A phenylalanine on a surface helix offered a conspicuous hydrophobic foothold in an otherwise largely polar site. Beside it ran a short glycine-containing loop, and beyond that lay a group of arginines. The site belonged to the target, a nucleotidyl transferase from unclassified Krylovirinae, and its intended partner was a helical minibinder of 78 residues.

Target sequence, possibly one domain of the protein: MRWHVFKEAEQLNIHREKAGKDINDVLSCARDAVFTTGASVAVVGGAARDMALGGAPRDIDLMICPKNEDDVYVLLSALDIYLGYKITADYRYDEDTGRMQNHATGADPYAIMVQDDRILRVVKLACPGSLDVDVLVSSNSTIRDAVERFDYNINMFIIRRHTTAPLYIGTTVGVLQRNLQATITADRSNHIERIATAYNWSI

Starting binder sequence: MKEELEKELKEEIEKAKTNKEVLKLLKKYSKKYPDEDFDHALQLIAYEIRKEGGDLKLAMLVYYYDPDVDEEKYEPFL

Predicted starting complex, target first:
């Protein structure tokens, strides 16, 4: 039993170090790309939460609050050119249906359950040997405004700089609180409650 | 609050005669304001410097400034 606990702790540390490196590479690339455009970028959501709470994220949620029409293209191009991230899906909000639809070349259109109408586009990217990246395009003017709209306080973490701890902008630590302004499915709610339990947050 | 921060910090940066003076201003303001509000102000000010054709070293100093990084790391921008 003692050796199984050490092995699990060492595996977690390995995954956290890998995730930290990938987050640093992606965030640095994104910040360099939008340096001249005025867009805001940060790592948010599950990736920032897991790093803050001692877990290891399975993918990277990268948010952009664009200022200009080309800002998303500039970001995606930089992730491709400098890091080798290729688009695997490209979901865009459809105002007529209120749902995300996949617009990736060759993919069948289908609705995705994105519960925030300020998330205009989700681009999924992959690079061999690295964590997948979800680029979240927000219509909010700032990352803080976008993260304050998240469905649960446990997800309200921001990584703007790789040299500092993730910033928590929620109101209460250690007690799971739902944002009543957010629309959420039962599957999403169950998923977040399992995460909260795993991090020892009260439900 | 954040509009007041951006405007005030931008005016102080414009009054500064050297990038070393700007570095001191950035450190002063980083202690006074919450990290996200401060970081957002840096991003906006750096963007405006670049848009107006301002000094690239100054724009990079402002954009990349991190209060948790040793000040010696910024020597290339001074």
């Amino acid at each position: 039993m003692r050796w199984h606990v050490f092995k699990e702790a060492e595996q977690l540390n390995i995954h956290r170090e890998k995730a930290g490196k990938d987050i640093n590479d992606v965030l640095s690339c994104a910040r360099d790309a939008v340096f001249t455009t005025g867009a805001s970028v940060a790592v948010v959501g599950g990736a920032a939460r897991d790093m803050a709470l001692g877990g290891a994220p399975r993918d990277i949620d990268l948010m952009i609050c664009p200022k200009n029409e080309d800002d998303v293209y500039v970001l995606l191009s930089a992730l491709d050119i400098y890091l080798g991230y290729k688009i695997t899906a490209d979901y865009r909000y459809d105002e007529d249906t209120g749902r995300m639809q996949n617009h990736a070349t060759g993919a069948d259109p289908y609705a995705i359950m994105v519960q925030d109408d300020r998330i205009l586009r989700v681009v999924k990217l992959a690079c061999p040997g690295s964590l997948d990246v979800d680029v979240l395009v927000s219509s909010n003017s700032t990352i803080r405004d976008a993260v304050e709209r998240f469905d649960y306080n446990i997800n309200m973490f921001i990584i703007r700089r790789h040299t500092t701890a993730p910033l928590y902008i929620g109101t209460t630590v250690g007690v799971l609180q739902r944002n009543l302004q957010a629309t959420i499915t039962a599957d999403r709610s169950n998923h977040i409650e399992r995460i909260a339990t795993a991090y020892n947050w009260s439900i | 609050m954040k509009e007041e921060l951006e405007k005030e910090l931008k005016e102080e940066i414009e009054k500064a005669k050297t990038n070393k003076e700007v570095l001191k201003l950035l450190k002063k303001y980083s202690k006074k304001y919450p990290d996200e509000d401060f970081d957002h102000a840096l991003q906006l000010i750096a963007y405006e410097i670049r848009k107006e054709g301002g000094d690239l070293k100054l724009a990079m100093l402002v954009y990349y400034y991190d209060p948790d990084v040793d000040e010696e790391k910024y020597e290339p921008f001074l």

All structures and binding changes described here were computed by a model, and none was measured.

In the starting complex, helix 3 of the binder presented E36, D37 and D39 to target R160, R144 and R161, respectively, and continued past the target loop at G38. Helix 4 gathered L56, M60 and Y63 around the target's phenylalanine, F35. Each step made one substitution in the current lead, the best design up to that point.

## Step 1: Y63F

Binder Y63, in helix 4, lay against target R31 and F35 and made two hydrogen bonds with R31, one through its backbone and one through its side chain. Removing its hydroxyl with Y63F was predicted to be harmful. The model could not place the variant reliably, so the loss of the hydroxyl's bond to the R31 backbone was only a plausible cause.

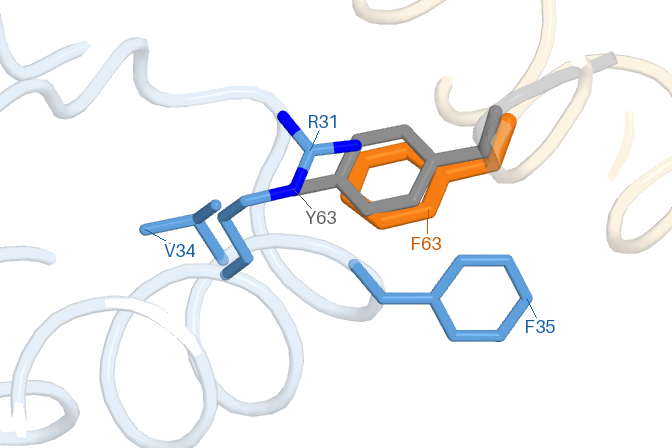
Y63F beside target R31, V34 and F35, with the old side chain in gray, the new one in orange and target residues in blue. These views use one predicted model apiece and draw its polar contacts as dashes; the description keeps to bonds found in a majority of the models.

## Step 2: Y47W

Y47W enlarged a helix 3 tyrosine that rested on target T36, T37 and G38. Predicted affinity fell. No dependable binding geometry emerged, although the broader indole may have fitted poorly against a stretch of small residues where the target backbone lay close.

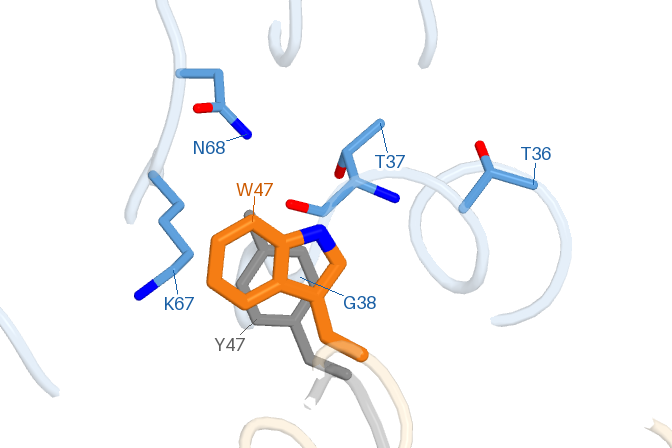
Y47W near target T36, T37, G38, K67 and N68.

## Step 3: D39Q

Binder D39, in helix 3, touched target R160 and formed a salt bridge with R161. The neutral, longer side chain of D39Q was predicted to be tolerated, with essentially no change, and was not adopted. Glutamine contacted both arginines and hydrogen-bonded to R161, which apparently compensated for the missing charge.

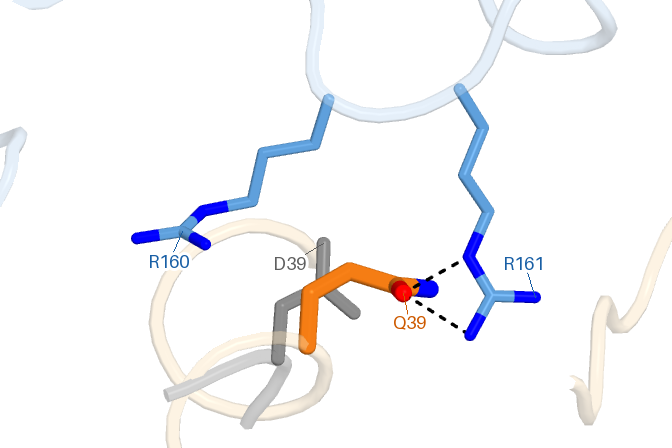
D39Q with target R160 and R161.

## Step 4: A59V

A59V added two methyl groups to a helix 4 alanine that only grazed target F35. The variant came out behind in the prediction, and its placement was uncertain. A β-branched residue may have crowded the target ring or suited the helix less well than alanine.

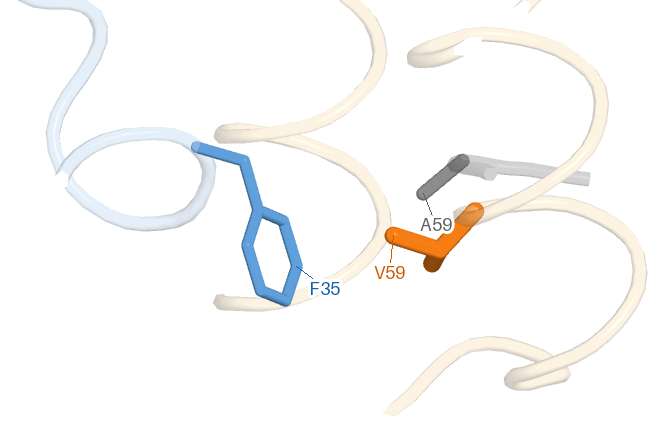
A59V next to target F35.

## Step 5: A59F

The same alanine at the edge of target F35 was next given an aromatic ring by A59F. This substitution was predicted to be damaging. There was no trustworthy complex to inspect, but the valine and phenylalanine results together suggested little spare room at binder position 59.

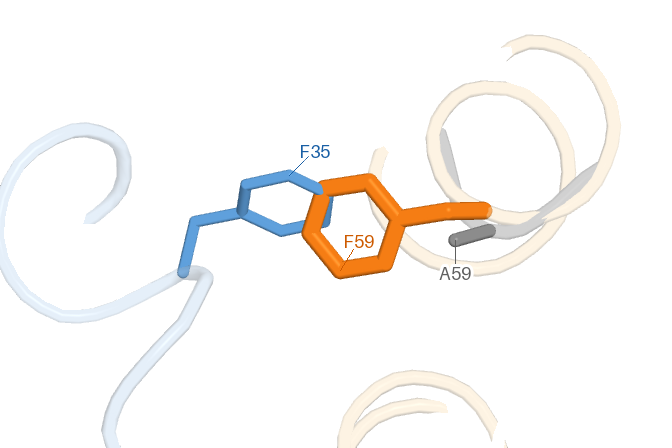
A59F laid onto the earlier design's pose, beside target F35.

## Step 6: M60G

M60G removed the side chain of a helix 4 methionine that leaned on target F35. Predicted affinity dropped, and the model found no convincing arrangement of the two proteins. Glycine offers almost no hydrophobic surface and tends to loosen helices, and either effect could have contributed.

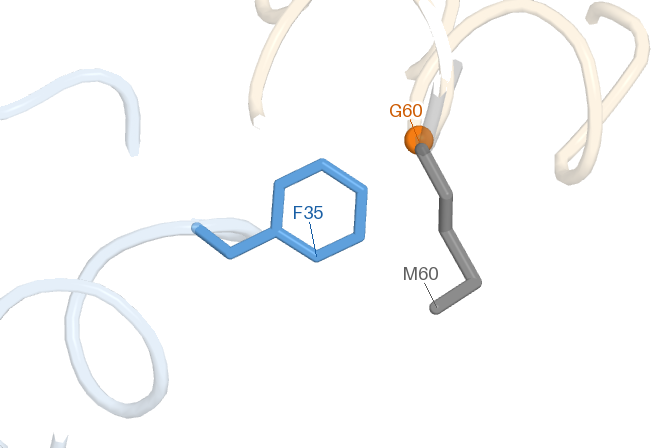
M60G alongside target F35.

## Step 7: D39N

D39N replaced the aspartate that met target R160 and R161 with an amide of similar size. The substitution was predicted to be harmful, and its contacts could not be assigned with confidence. Loss of charge alone was an insufficient explanation, since glutamine had been tolerated. Asparagine perhaps lacked both the attraction of aspartate and the reach of glutamine.

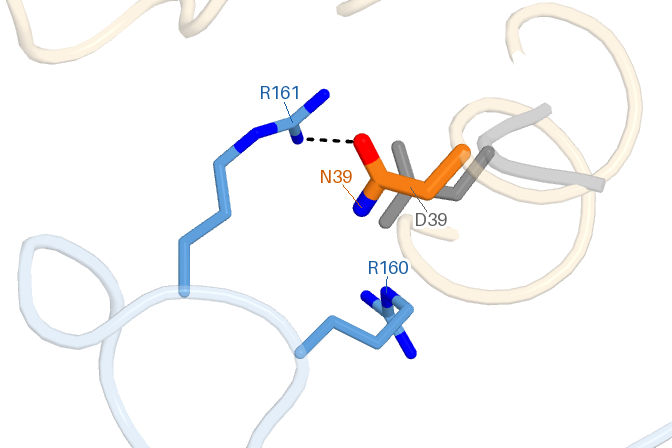
D39N near target R160 and R161.

## Step 8: Y64T

Binder Y64, in helix 4, hydrogen-bonded to target D32, and Y64T put its hydroxyl on a much shorter side chain. The variant came out behind the starting design in the prediction. Its binding mode remained unresolved, but threonine was probably too short to reach the target carboxylate.

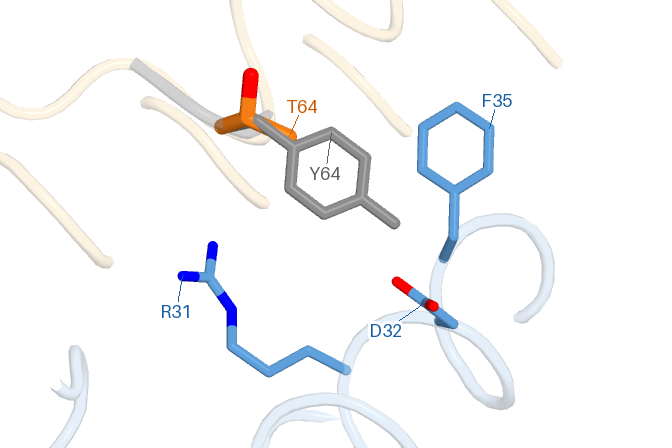
Y64T superimposed on the earlier design's pose, with target R31, D32 and F35.

## Step 9: Q43T

Q43T shortened a helix 3 glutamine that hydrogen-bonded to the backbone of target G38. Predicted affinity rose, and the variant became the current lead.

Threonine sat against G38 and formed a hydrogen bond with target R160, while binder H40 gained one with target S40. A compact side chain bearing both a methyl and a hydroxyl may have let the helix settle against the loop while still making a polar contact.

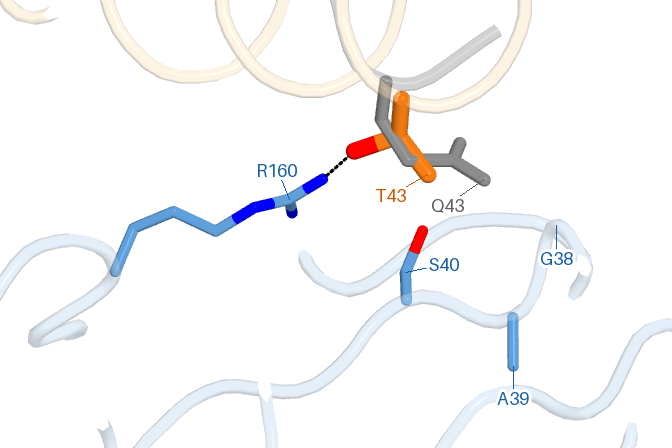
Q43T among target G38, A39, S40 and R160.

## Step 10: L44I

The neighbouring binder residue, L44, made only glancing contact with target G38 and K67. Exchanging it for its isomer through L44I was predicted to be advantageous, and the current lead became Q43T/L44I.

Isoleucine itself merely brushed G38. Elsewhere, binder D35 gained contact with target L167 and binder D39 with target R161, while binder D66 lost a hydrogen bond to target T163. The local contacts did not explain the gain, which may have reflected a small shift of helix 3.

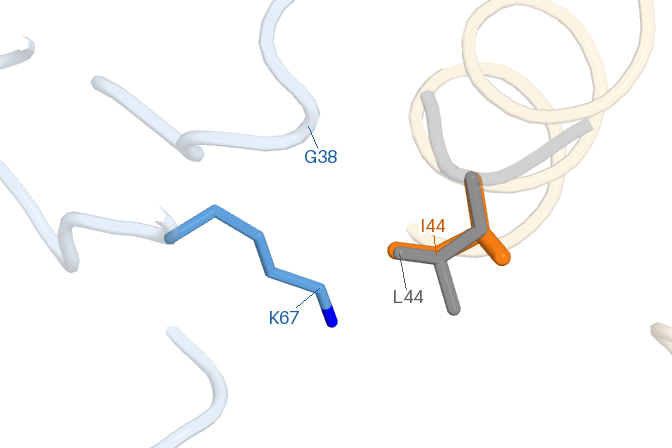
L44I with target G38 and K67.

## Step 11: Y63F

Y63F was repeated in the Q43T/L44I background, where the tyrosine still touched target R31 and F35 and made both bonds to R31. Predicted affinity fell sharply.

Phenylalanine kept the bond made by its own backbone and contacted target R31, V34 and F35, but the side-chain bond to the R31 backbone was gone. Binder T43 gained packing against target G38, whereas binder D35 lost it with target L167, as did binder D39 and P67 with target R161. Extra nonpolar contact seemed a poor replacement for the hydroxyl.

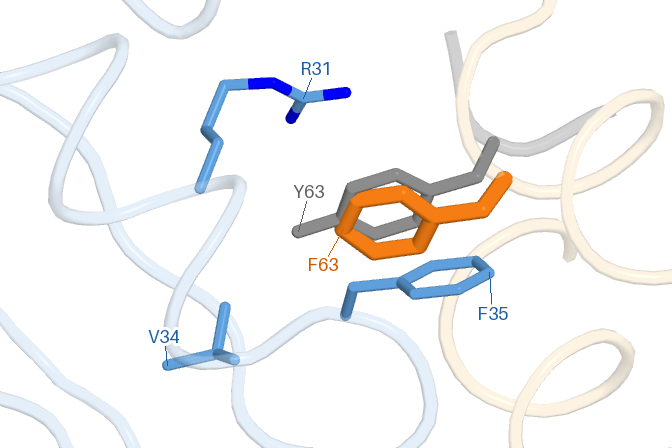
Y63F against target R31, V34 and F35.

## Step 12: H40Y

Binder H40, in helix 3, rested on target T142, and H40Y supplied a longer aromatic side chain. The variant came out far behind in the prediction. No reliable complex was obtained, though tyrosine may have overfilled the space that histidine occupied.

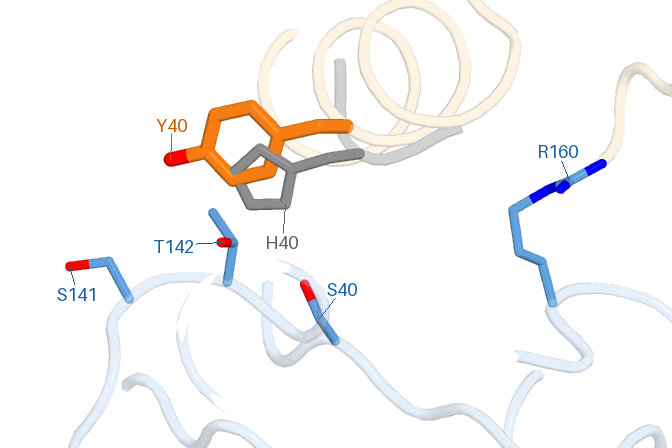
H40Y near target S40, S141, T142 and R160.

## Step 13: H40W

H40W kept a ring nitrogen at the position touching target T142, but within a bulkier, fused ring system. It was predicted to be severely damaging. The model again left the binder's position in doubt, and crowding was a reasonable inference, as it had been for tyrosine.

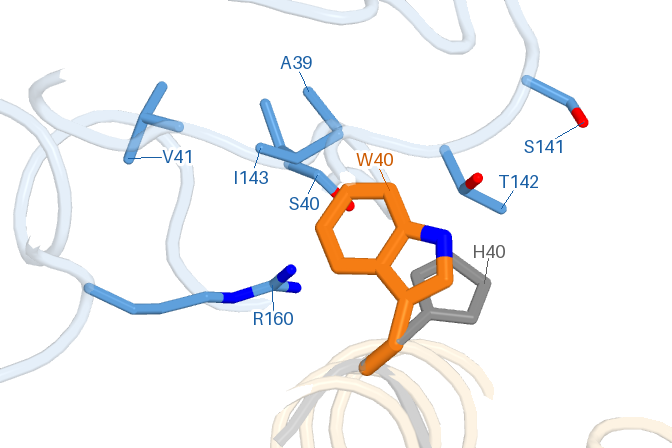
H40W laid onto the earlier design's pose, among target residues including S40, T142, I143 and R160.

## Step 14: H40R

With H40R, the histidine on target T142 gave way to a flexible, positively charged chain. Predicted affinity fell steeply, and no credible docking emerged. Repulsion from target R144 and R160 may have contributed. All three replacements were larger than histidine, however, so limited space was the simplest shared explanation.

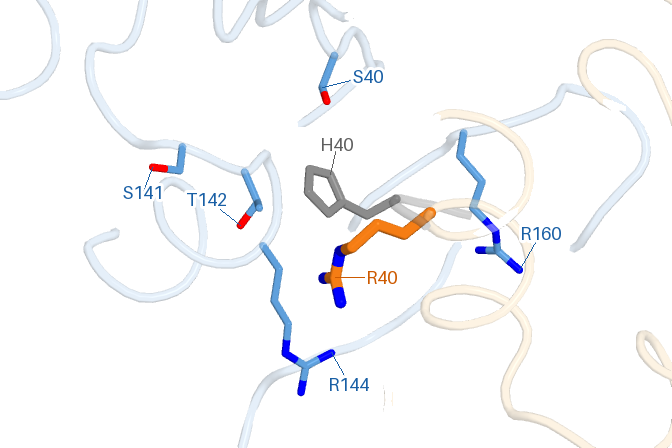
H40R with target S40, S141, T142, R144 and R160.

## Step 15: D66Y

In a binder loop, D66 lay against target R161, formed a salt bridge with it and hydrogen-bonded to target H162. D66Y was predicted to be strongly harmful.

Tyrosine touched target R161 and T164 but made neither polar interaction. The backbone of binder Y65 gained a hydrogen bond to R161, while binder D39 and P67 lost their packing against it. The ring probably could not replace a carboxylate in holding this arginine.

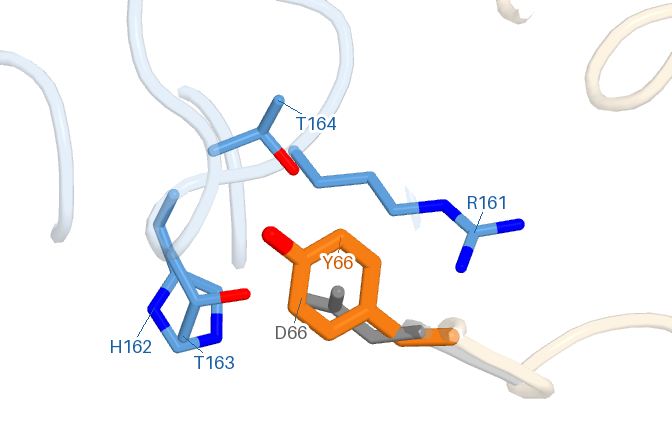
D66Y beside target R161, H162, T163 and T164.

## Step 16: P34D

P34D introduced a carboxylate into the binder loop before helix 3, where proline had scarcely reached target R144. The variant came out ahead in the prediction, making P34D/Q43T/L44I the current lead.

Aspartate formed a salt bridge with R144 and touched target L167. Binder D35 traded its own L167 contact for a salt bridge with target R161, and binder E36 gained contact with target I143 and a hydrogen bond to the R144 backbone. The added charge likely suited this basic patch, and removing proline may also have freed its neighbours to adjust.

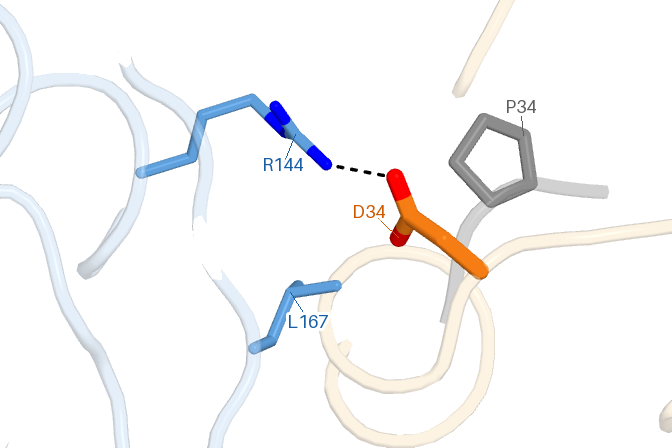
P34D with target R144 and L167.

## Step 17: E36R

Binder E36, in helix 3, nestled among target I143, R144, I158 and R160, with a salt bridge to R160 and a hydrogen bond to the R144 backbone. Reversing its charge with E36R was predicted to be highly damaging. The resulting complex was too uncertain to interpret, but a larger, positive residue between two target arginines would be expected to cause both repulsion and crowding.

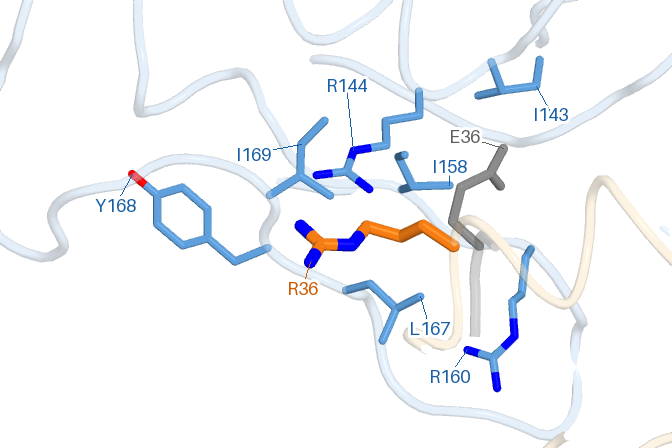
E36R amid target residues including I143, R144, I158, R160 and L167.

## Step 18: Y63F

In the P34D/Q43T/L44I background, Y63F again altered the tyrosine that bonded to target R31 and lay against F35. Predicted affinity fell, and the current lead was retained.

As before, phenylalanine added contact with target V34 but lacked the side-chain bond to the R31 backbone. Binder D66 gained a hydrogen bond to target T163, and binder E36 lost packing against target R160. Predicted losses in three backgrounds pointed to the hydroxyl as the common factor.

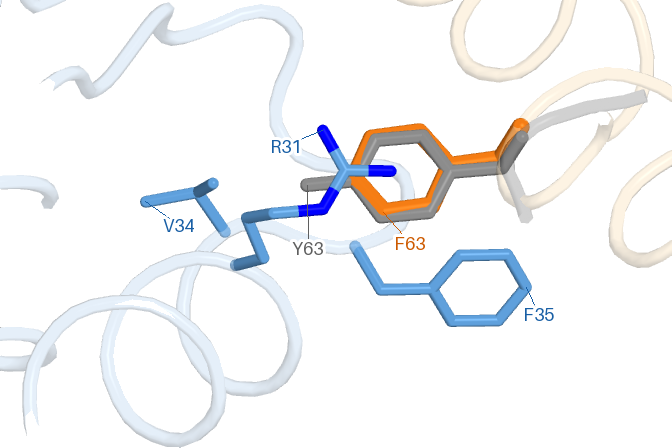
Y63F alongside target R31, V34 and F35.

## The resulting design and its site

The best design overall carried P34D/Q43T/L44I and came out far ahead of the starting binder in the prediction, with a confidently modelled interface.

Final binder sequence: MKEELEKELKEEIEKAKTNKEVLKLLKKYSKKYDDEDFDHALTIIAYEIRKEGGDLKLAMLVYYYDPDVDEEKYEPFL

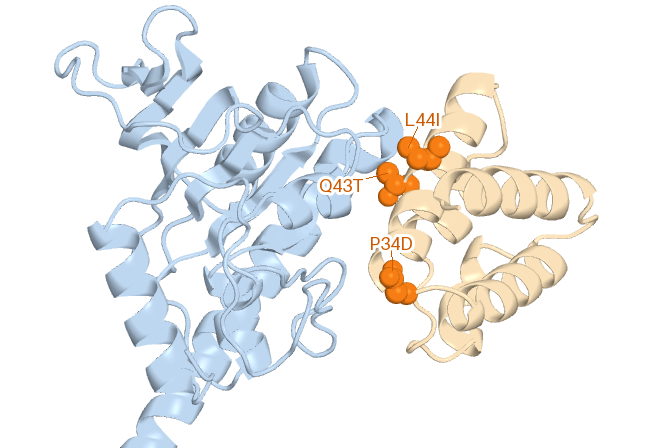
The whole final complex, with the target in pale blue, the binder in pale orange and the side chains that differ from the start as orange spheres.

The predictions favored an acidic binder surface opposite target R144, R160 and R161. Binder D34 and D37 paired with the first of these arginines, E36 with the second, and D35, D39 and D66 with the third. Position 39 tolerated glutamine, though not the shorter asparagine. In the middle of the interface, compact side chains were preferred: histidine at binder position 40, against target S40 and T142, and threonine at position 43, between target G38 and R160. Isoleucine was favored over leucine at position 44 for less evident reasons, and tyrosine over tryptophan at position 47.

Around target F35, the predictions favored a close hydrophobic fit from binder L56, A59 and M60, flanked by tyrosines at 63 and 64 whose hydroxyls reached the target's R31 backbone and D32, respectively. The changes to avoid, by the same predictions, were added bulk at binder positions 40, 47 and 59, a positive charge at 36, an aromatic ring in place of the acid at 66, glycine at 60, and any trimming of the two hydrogen-bonding tyrosines.